Mutational analysis of a minibinder against molybdopterin synthase

The binder covers a mixed surface of helices, strands and loops on the catalytic subunit of molybdopterin synthase from Gammaproteobacteria, where exposed aromatic and aliphatic side chains lie beside charged ones. All structures and outcomes are computed, and no effect on binding has been tested experimentally.

Target sequence: MMSTRINCQVQHDDFDVAAVYQTLQQTPLCGAVVLFVGLVRQQFDGQLQALELEHYPQMTEKAMRKIAQEACERFDIHALEVIHRVGVLAPQDQIVLVGAAAPHRSDAFAAAQFLMDFLKNQVPIWKKVHVLEQGAPQAQWVDIKQSDIQAAARWQFQTT

Starting binder, 64 residues: RRPLIIRIQNLPGLTIIFIFREGDAIPALAYFIDEDAPDGTEVFYYREKKEIITEEEFERLLNQ

Predicted complex (target, then binder):
Amino acid sequence: MMSTRINCQVQHDDFDVAAVYQTLQQTPLCGAVVLFVGLVRQQFDGQLQALELEHYPQMTEKAMRKIAQEACERFDIHALEVIHRVGVLAPQDQIVLVGAAAPHRSDAFAAAQFLMDFLKNQVPIWKKVHVLEQGAPQAQWVDIKQSDIQAAARWQFQTT
Amino acid sequence: RRPLIIRIQNLPGLTIIFIFREGDAIPALAYFIDEDAPDGTEVFYYREKKEIITEEEFERLLNQ
């Protein structure tokens, strides 16, 4: 039985998507690699100055690893890379990378979507937006969106 | 002294408890239980100082 390789990181520094792809590409017996990269989207009519992300040390990392392990139990995945940034990010900065290598594309796509749905809602990472409102700086913590809650709910866990 | 709101997240093998003051968007305190660990490892977090704290200090902060 082959063991699945899981790498989960929470980090301030940017990540190199091409390097992560090359690592996933080397996974034996896989016919598909799926990568998802989340970016800071400019909003508020161009007035977003920064997205600030705060995590809970040990809790965030452990939550990410538990979700990644669940993905590997649900889907036939041979390697999984999850990198989430924290700290202050500018518009168009990379936030998160999820990469999955699998024998078949359906499992690779499903694992990536599963992880992103939970990363948005269940993993403890808090967002503060820094915006200019009429030229004045404002900062506000963002509440969890209803659409993110619904996305995570479709992956309901079964106790058996 | 605003009331405390408790939110519980159940993840595979992990229970996370967030404690908010009513009206706040982020928790003041949090802790988790690793259900896969043999003794149910617990970690207690104080957001204001961004640090892991002891269970005794966590209980003291709850009672403020």

The binder initially lays its strands across target Tyr56, Met59, Pro124 and Trp126. On one side a loop reaches target Trp141, and on the other, two aspartates pair with target Lys62 and Lys66. Each candidate carries one binder mutation and is compared with the baseline, the best design up to that point.

1. F44V scores far above the starting design. Binder Phe44, in the fourth strand, has no stable target contact, whereas Val44 rests against target Met59. The pose shifts: binder Phe20 reaches target Trp126 and binder Phe32 reaches target Tyr56 and Pro124, while some other contacts lapse. The smaller, strand-favoring valine may let the sheet settle more favorably. This candidate becomes the baseline.

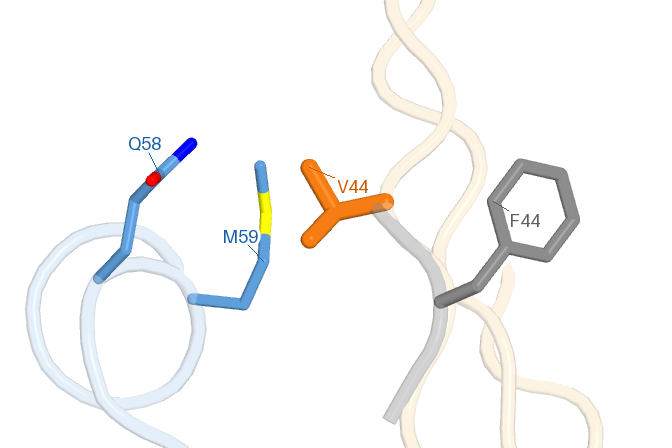
F44V near target Gln58 and Met59, with the old binder overlaid on the new pose, the old side chain gray, the new one orange and target residues blue. Here and below, any dashes link polar atoms that lie close in one sampled model; the text counts only contacts that most of the models share.

2. P27Q is predicted to weaken binding greatly. Binder Pro27 sits in a loop against target Trp126, but glutamine only grazes target Tyr56. The pose moves, and binder Phe20 also leaves Trp126. Proline probably supplies both a rigid loop and a nonpolar ring suited to the tryptophan.

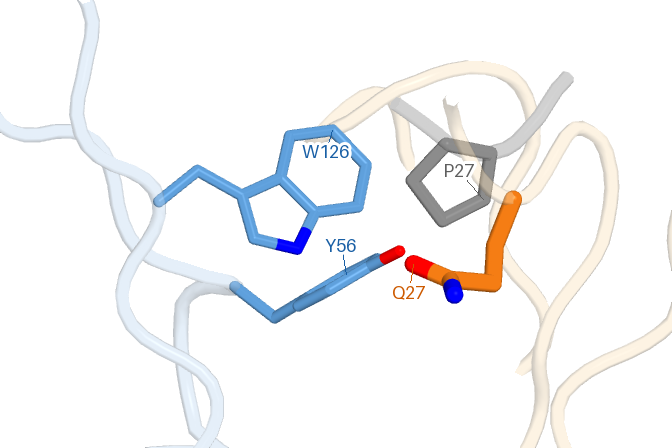
P27Q with target Tyr56 and Trp126.

3. L14W is markedly inferior by the score. At this second-strand position, tryptophan touches the same target residues as leucine, Ala63 and Lys66. However, the binder shifts and its Leu11 loses target Ala63 and Ile67. The bulky indole appears to displace a neighbor from the helix without finding new partners.

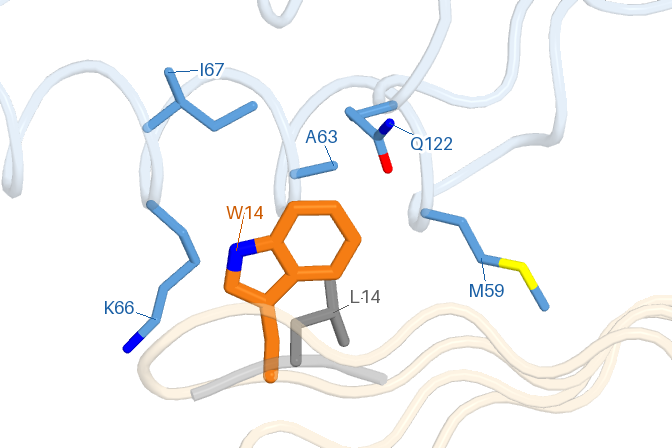
L14W with target Met59, Ala63, Lys66, Ile67 and Gln122.

4. Y46H is expected to hurt considerably. In the baseline, binder Tyr46 extends from the fourth strand to pack against target Tyr56 and Met59 and hydrogen-bond to the backbone of target Pro57. Histidine holds no steady contact. Although aromatic and able to form hydrogen bonds, it may be too short to reach these partners.

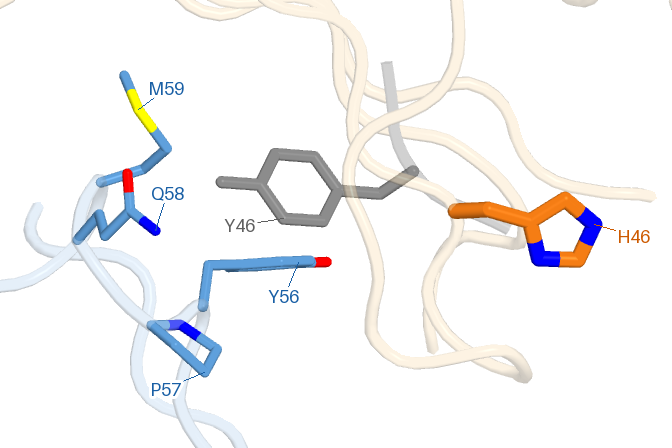
Y46H with target Tyr56, Pro57, Gln58 and Met59.

5. Y46K also falls far below the baseline. Lysine keeps none of the tyrosine's contacts, and binder Val44 and Lys50 lose packing against the same stretch of target. Length alone seems insufficient, since a flexible, charged chain offers no flat face for target Tyr56 and Met59.

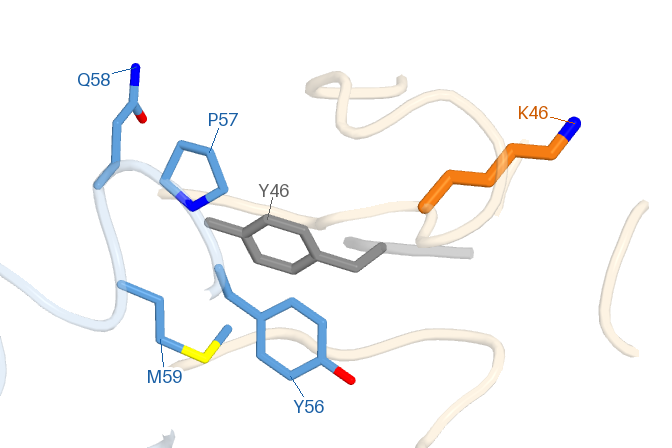
Y46K with target Tyr56, Pro57, Gln58 and Met59.

6. A30F is predicted to be severely damaging. Binder Ala30, in the third strand, touches target Tyr56, and phenylalanine adds target Met59. Yet the pose changes, binder Phe20 and Ile26 leave target Trp126, and binder Gln9 loses its hydrogen bond to the backbone of target Gln122. The site likely has too little room for a ring.

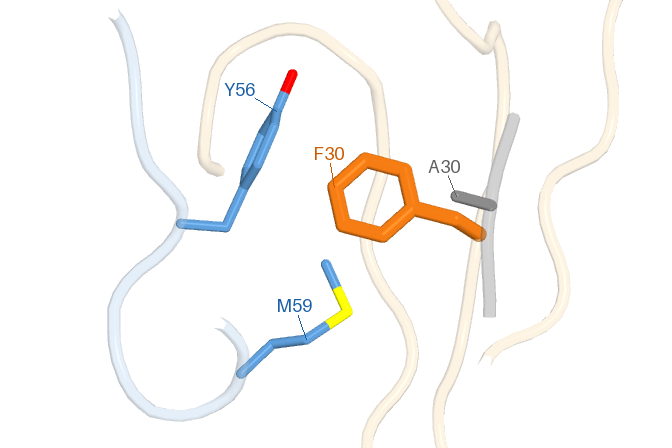
A30F with target Tyr56 and Met59.

7. L11E scores below the baseline. Binder Leu11, in the first strand, lies against target Ala63, Ile67 and Gln122, and glutamate retains only Gln122. A carboxylate is presumably a poor match for the two nonpolar helix residues it no longer covers.

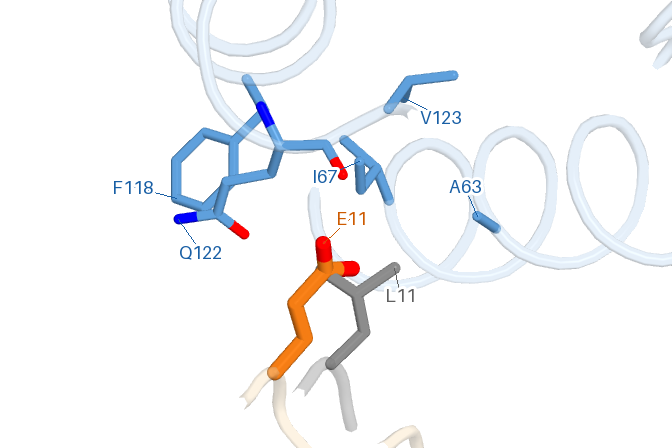
L11E with target Ala63, Ile67, Phe118, Gln122 and Val123.

8. A25I is predicted to strengthen binding. Binder Ala25, in a loop, touches only target Trp141, while isoleucine also reaches target Asp143. Elsewhere, binder Ile16 and Phe18 gain target Met59, although binder Phe32 gives up target Tyr56 and Pro124. The branched side chain plausibly covers the edge of this patch more fully. The new baseline is F44V+A25I.

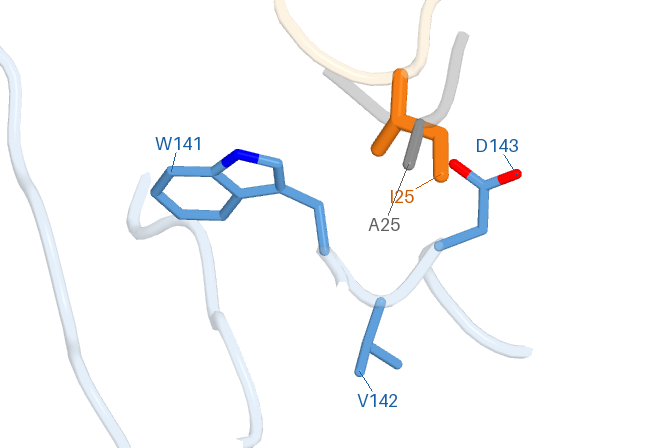
A25I with target Trp141, Val142 and Asp143.

9. F32Y is predicted to be tolerated, with essentially no change in score. Tyrosine in the third strand keeps the phenylalanine's packing against target Met59 and Lys62 but drops target Gln58. The shared ring appears to do the work, with no evident benefit from the hydroxyl. The baseline keeps Phe32.

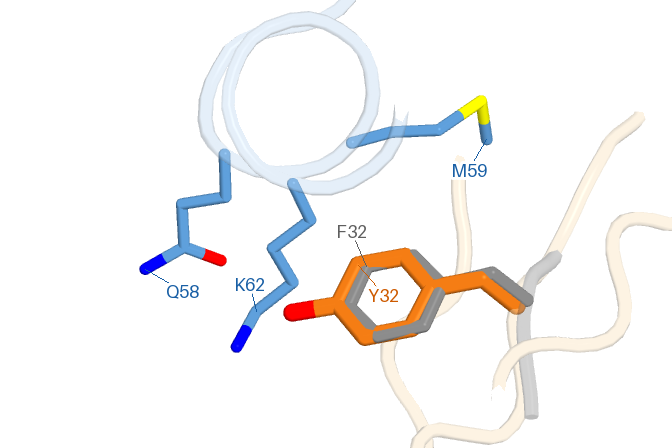
F32Y with target Gln58, Met59 and Lys62.

10. Y46L is strongly inferior by the score. Binder Tyr46 now hydrogen-bonds to the backbone of both target Pro57 and Met59. Leucine still touches target Tyr56 but loses both bonds and the Met59 packing, and binder Ile16 and Phe18 leave Met59 too. Together with histidine and lysine, this suggests that the site needs tyrosine's combination of ring, reach and hydroxyl.

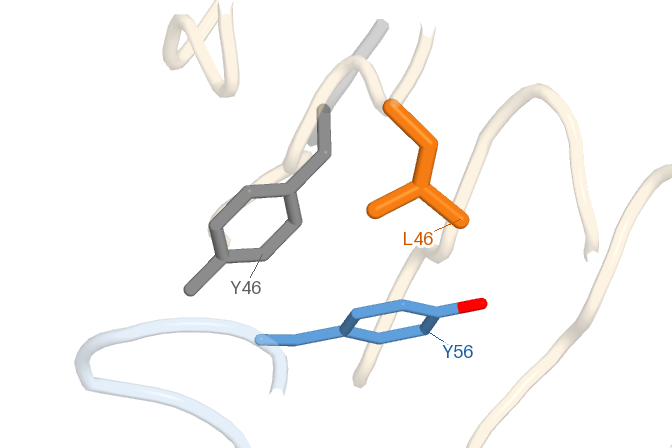
Y46L with target Tyr56, the old binder overlaid on the new pose.

11. A30I is expected to weaken binding sharply. Isoleucine keeps the alanine's contact with target Tyr56 and adds target Trp126, but the pose shifts. Binder Leu11, Leu14 and Ile16 lose target Ala63, Lys62 and Met59, respectively. As with phenylalanine, extra bulk here seems to win a local contact at the expense of the wider fit.

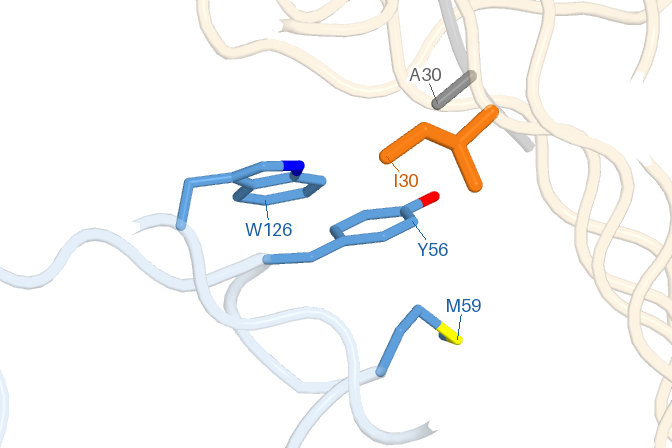
A30I with target Tyr56, Met59 and Trp126.

12. P12F is superior by the score. Binder Pro12, in the loop after the first strand, only brushes target Lys66 and Glu70. Phenylalanine packs against both and against target Ile67, Phe114 and Phe118, while binder Leu11 also gains Phe118. The ring probably fills a hydrophobic recess between helices that proline leaves open. The baseline advances to F44V+A25I+P12F.

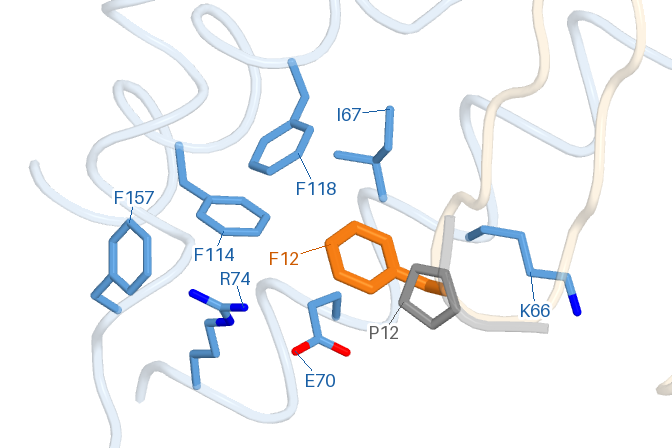
P12F with target Lys66, Ile67, Glu70, Arg74, Phe114, Phe118 and Phe157.

13. F18Y scores about level with the baseline. Binder Phe18, in the second strand, contacts target Tyr56, Met59, Pro124 and Trp126, and tyrosine retains only the two aromatic partners. Binder Phe20 regains Trp126, while binder Asp36 loses its salt bridge to target Lys66. These changes may roughly cancel, and Phe18 stays.

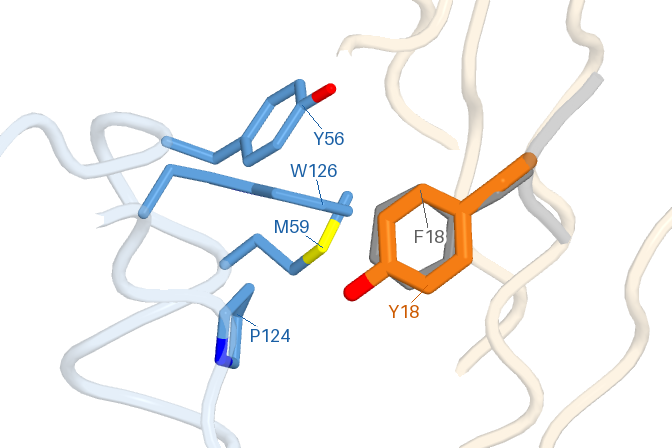
F18Y with target Tyr56, Met59, Pro124 and Trp126.

14. Y31R is predicted to be highly damaging. Binder Tyr31, in the third strand, scarcely meets target Met59, and arginine makes no lasting contact, so direct interactions do not explain the result. Binder Tyr46 loses its hydrogen bond to the Met59 backbone, which hints that Tyr31 supports the binder's own structure.

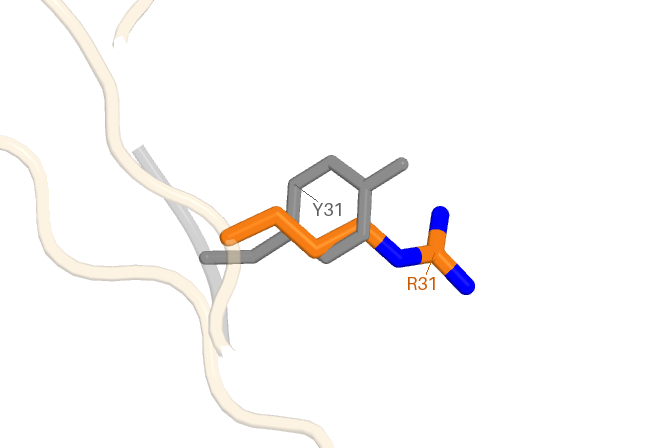
Close-up of Y31R, with no target residue near enough to be drawn.

15. D34V scores far below the baseline. Binder Asp34, in the third strand, forms salt bridges with target Lys62 and Lys66. Valine cannot pair with either charge, which is a likely cause. The modeled placement of this candidate is too uncertain to assign new contacts.

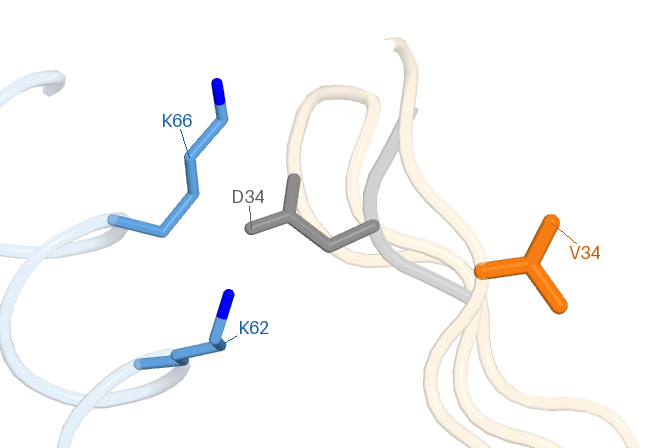
D34V with target Lys62 and Lys66.

16. I16T is expected to hurt binding substantially. Binder Ile16, in the second strand, spans target Met59 and Pro124, whereas threonine touches only Met59. Threonine preserves the branching but is shorter and polar, so it probably leaves this nonpolar patch underfilled.

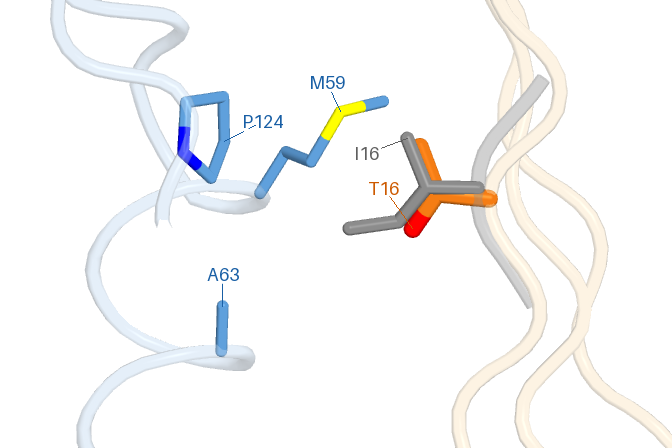
I16T with target Met59, Ala63 and Pro124.

17. I25W is far inferior by the score. Binder Ile25 lies along target Trp141, Val142 and Asp143, but tryptophan makes only a glancing contact with Asp143. Binder Lys50 also loses target Glu54 and Trp126. The site seems to reward a moderate increase over alanine while lacking a good fit for an indole.

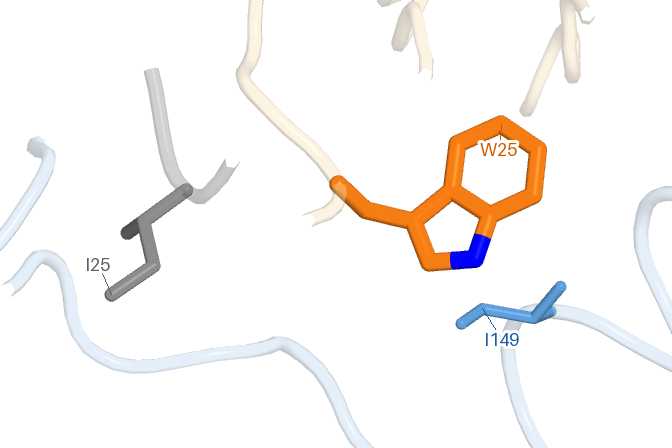
I25W with target Ile149, the old binder overlaid on the new pose.

The best design is F44V+A25I+P12F, which scores far above the start and has a confidently predicted interface.

Final binder: RRPLIIRIQNLFGLTIIFIFREGDIIPALAYFIDEDAPDGTEVVYYREKKEIITEEEFERLLNQ

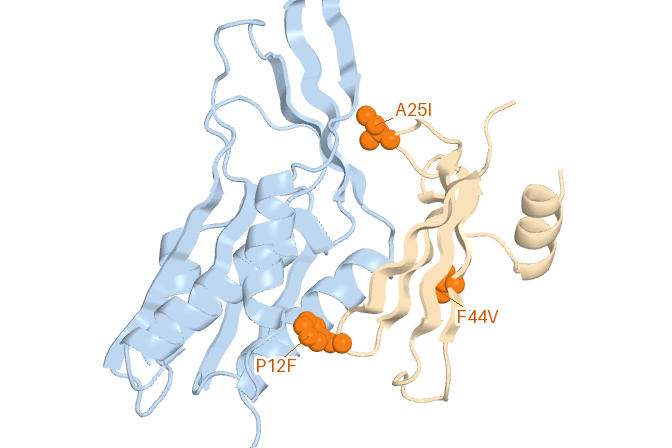
The final complex, with the target pale blue, the binder pale orange and side chains that differ from the start shown as orange spheres.

The predictions favor a close-fitting nonpolar center over target Tyr56, Met59, Pro124 and Trp126. The binder supplies it with isoleucine at 16, proline at 27, and phenylalanine at 18 and 32, where tyrosine is also tolerated in each case. Binder Tyr46 adds both packing and hydrogen bonds to the target backbone, and none of the replacements tried comes close to it. Binder position 30 is best kept as small as alanine. Valine is preferred to phenylalanine at 44, perhaps indirectly, since it has no steady target contact in the final model.

Around this center, the target helices favor leucines at binder positions 11 and 14 and a phenylalanine at 12 that reaches target Ile67, Phe114 and Phe118. The patch around target Trp141 favors a medium-sized aliphatic residue at binder position 25. Target Lys62 and Lys66 favor acidic partners, with binder Asp34 pairing with both and binder Asp36 and Glu42 adding salt bridges in the final model.

The changes the predictions disfavor are extra bulk at binder positions 14 and 30, tryptophan at 25, polar or charged replacements at 11, 16 and 27, and loss of the acid at 34. Binder Tyr31 is also worth keeping, although it lies almost clear of the target.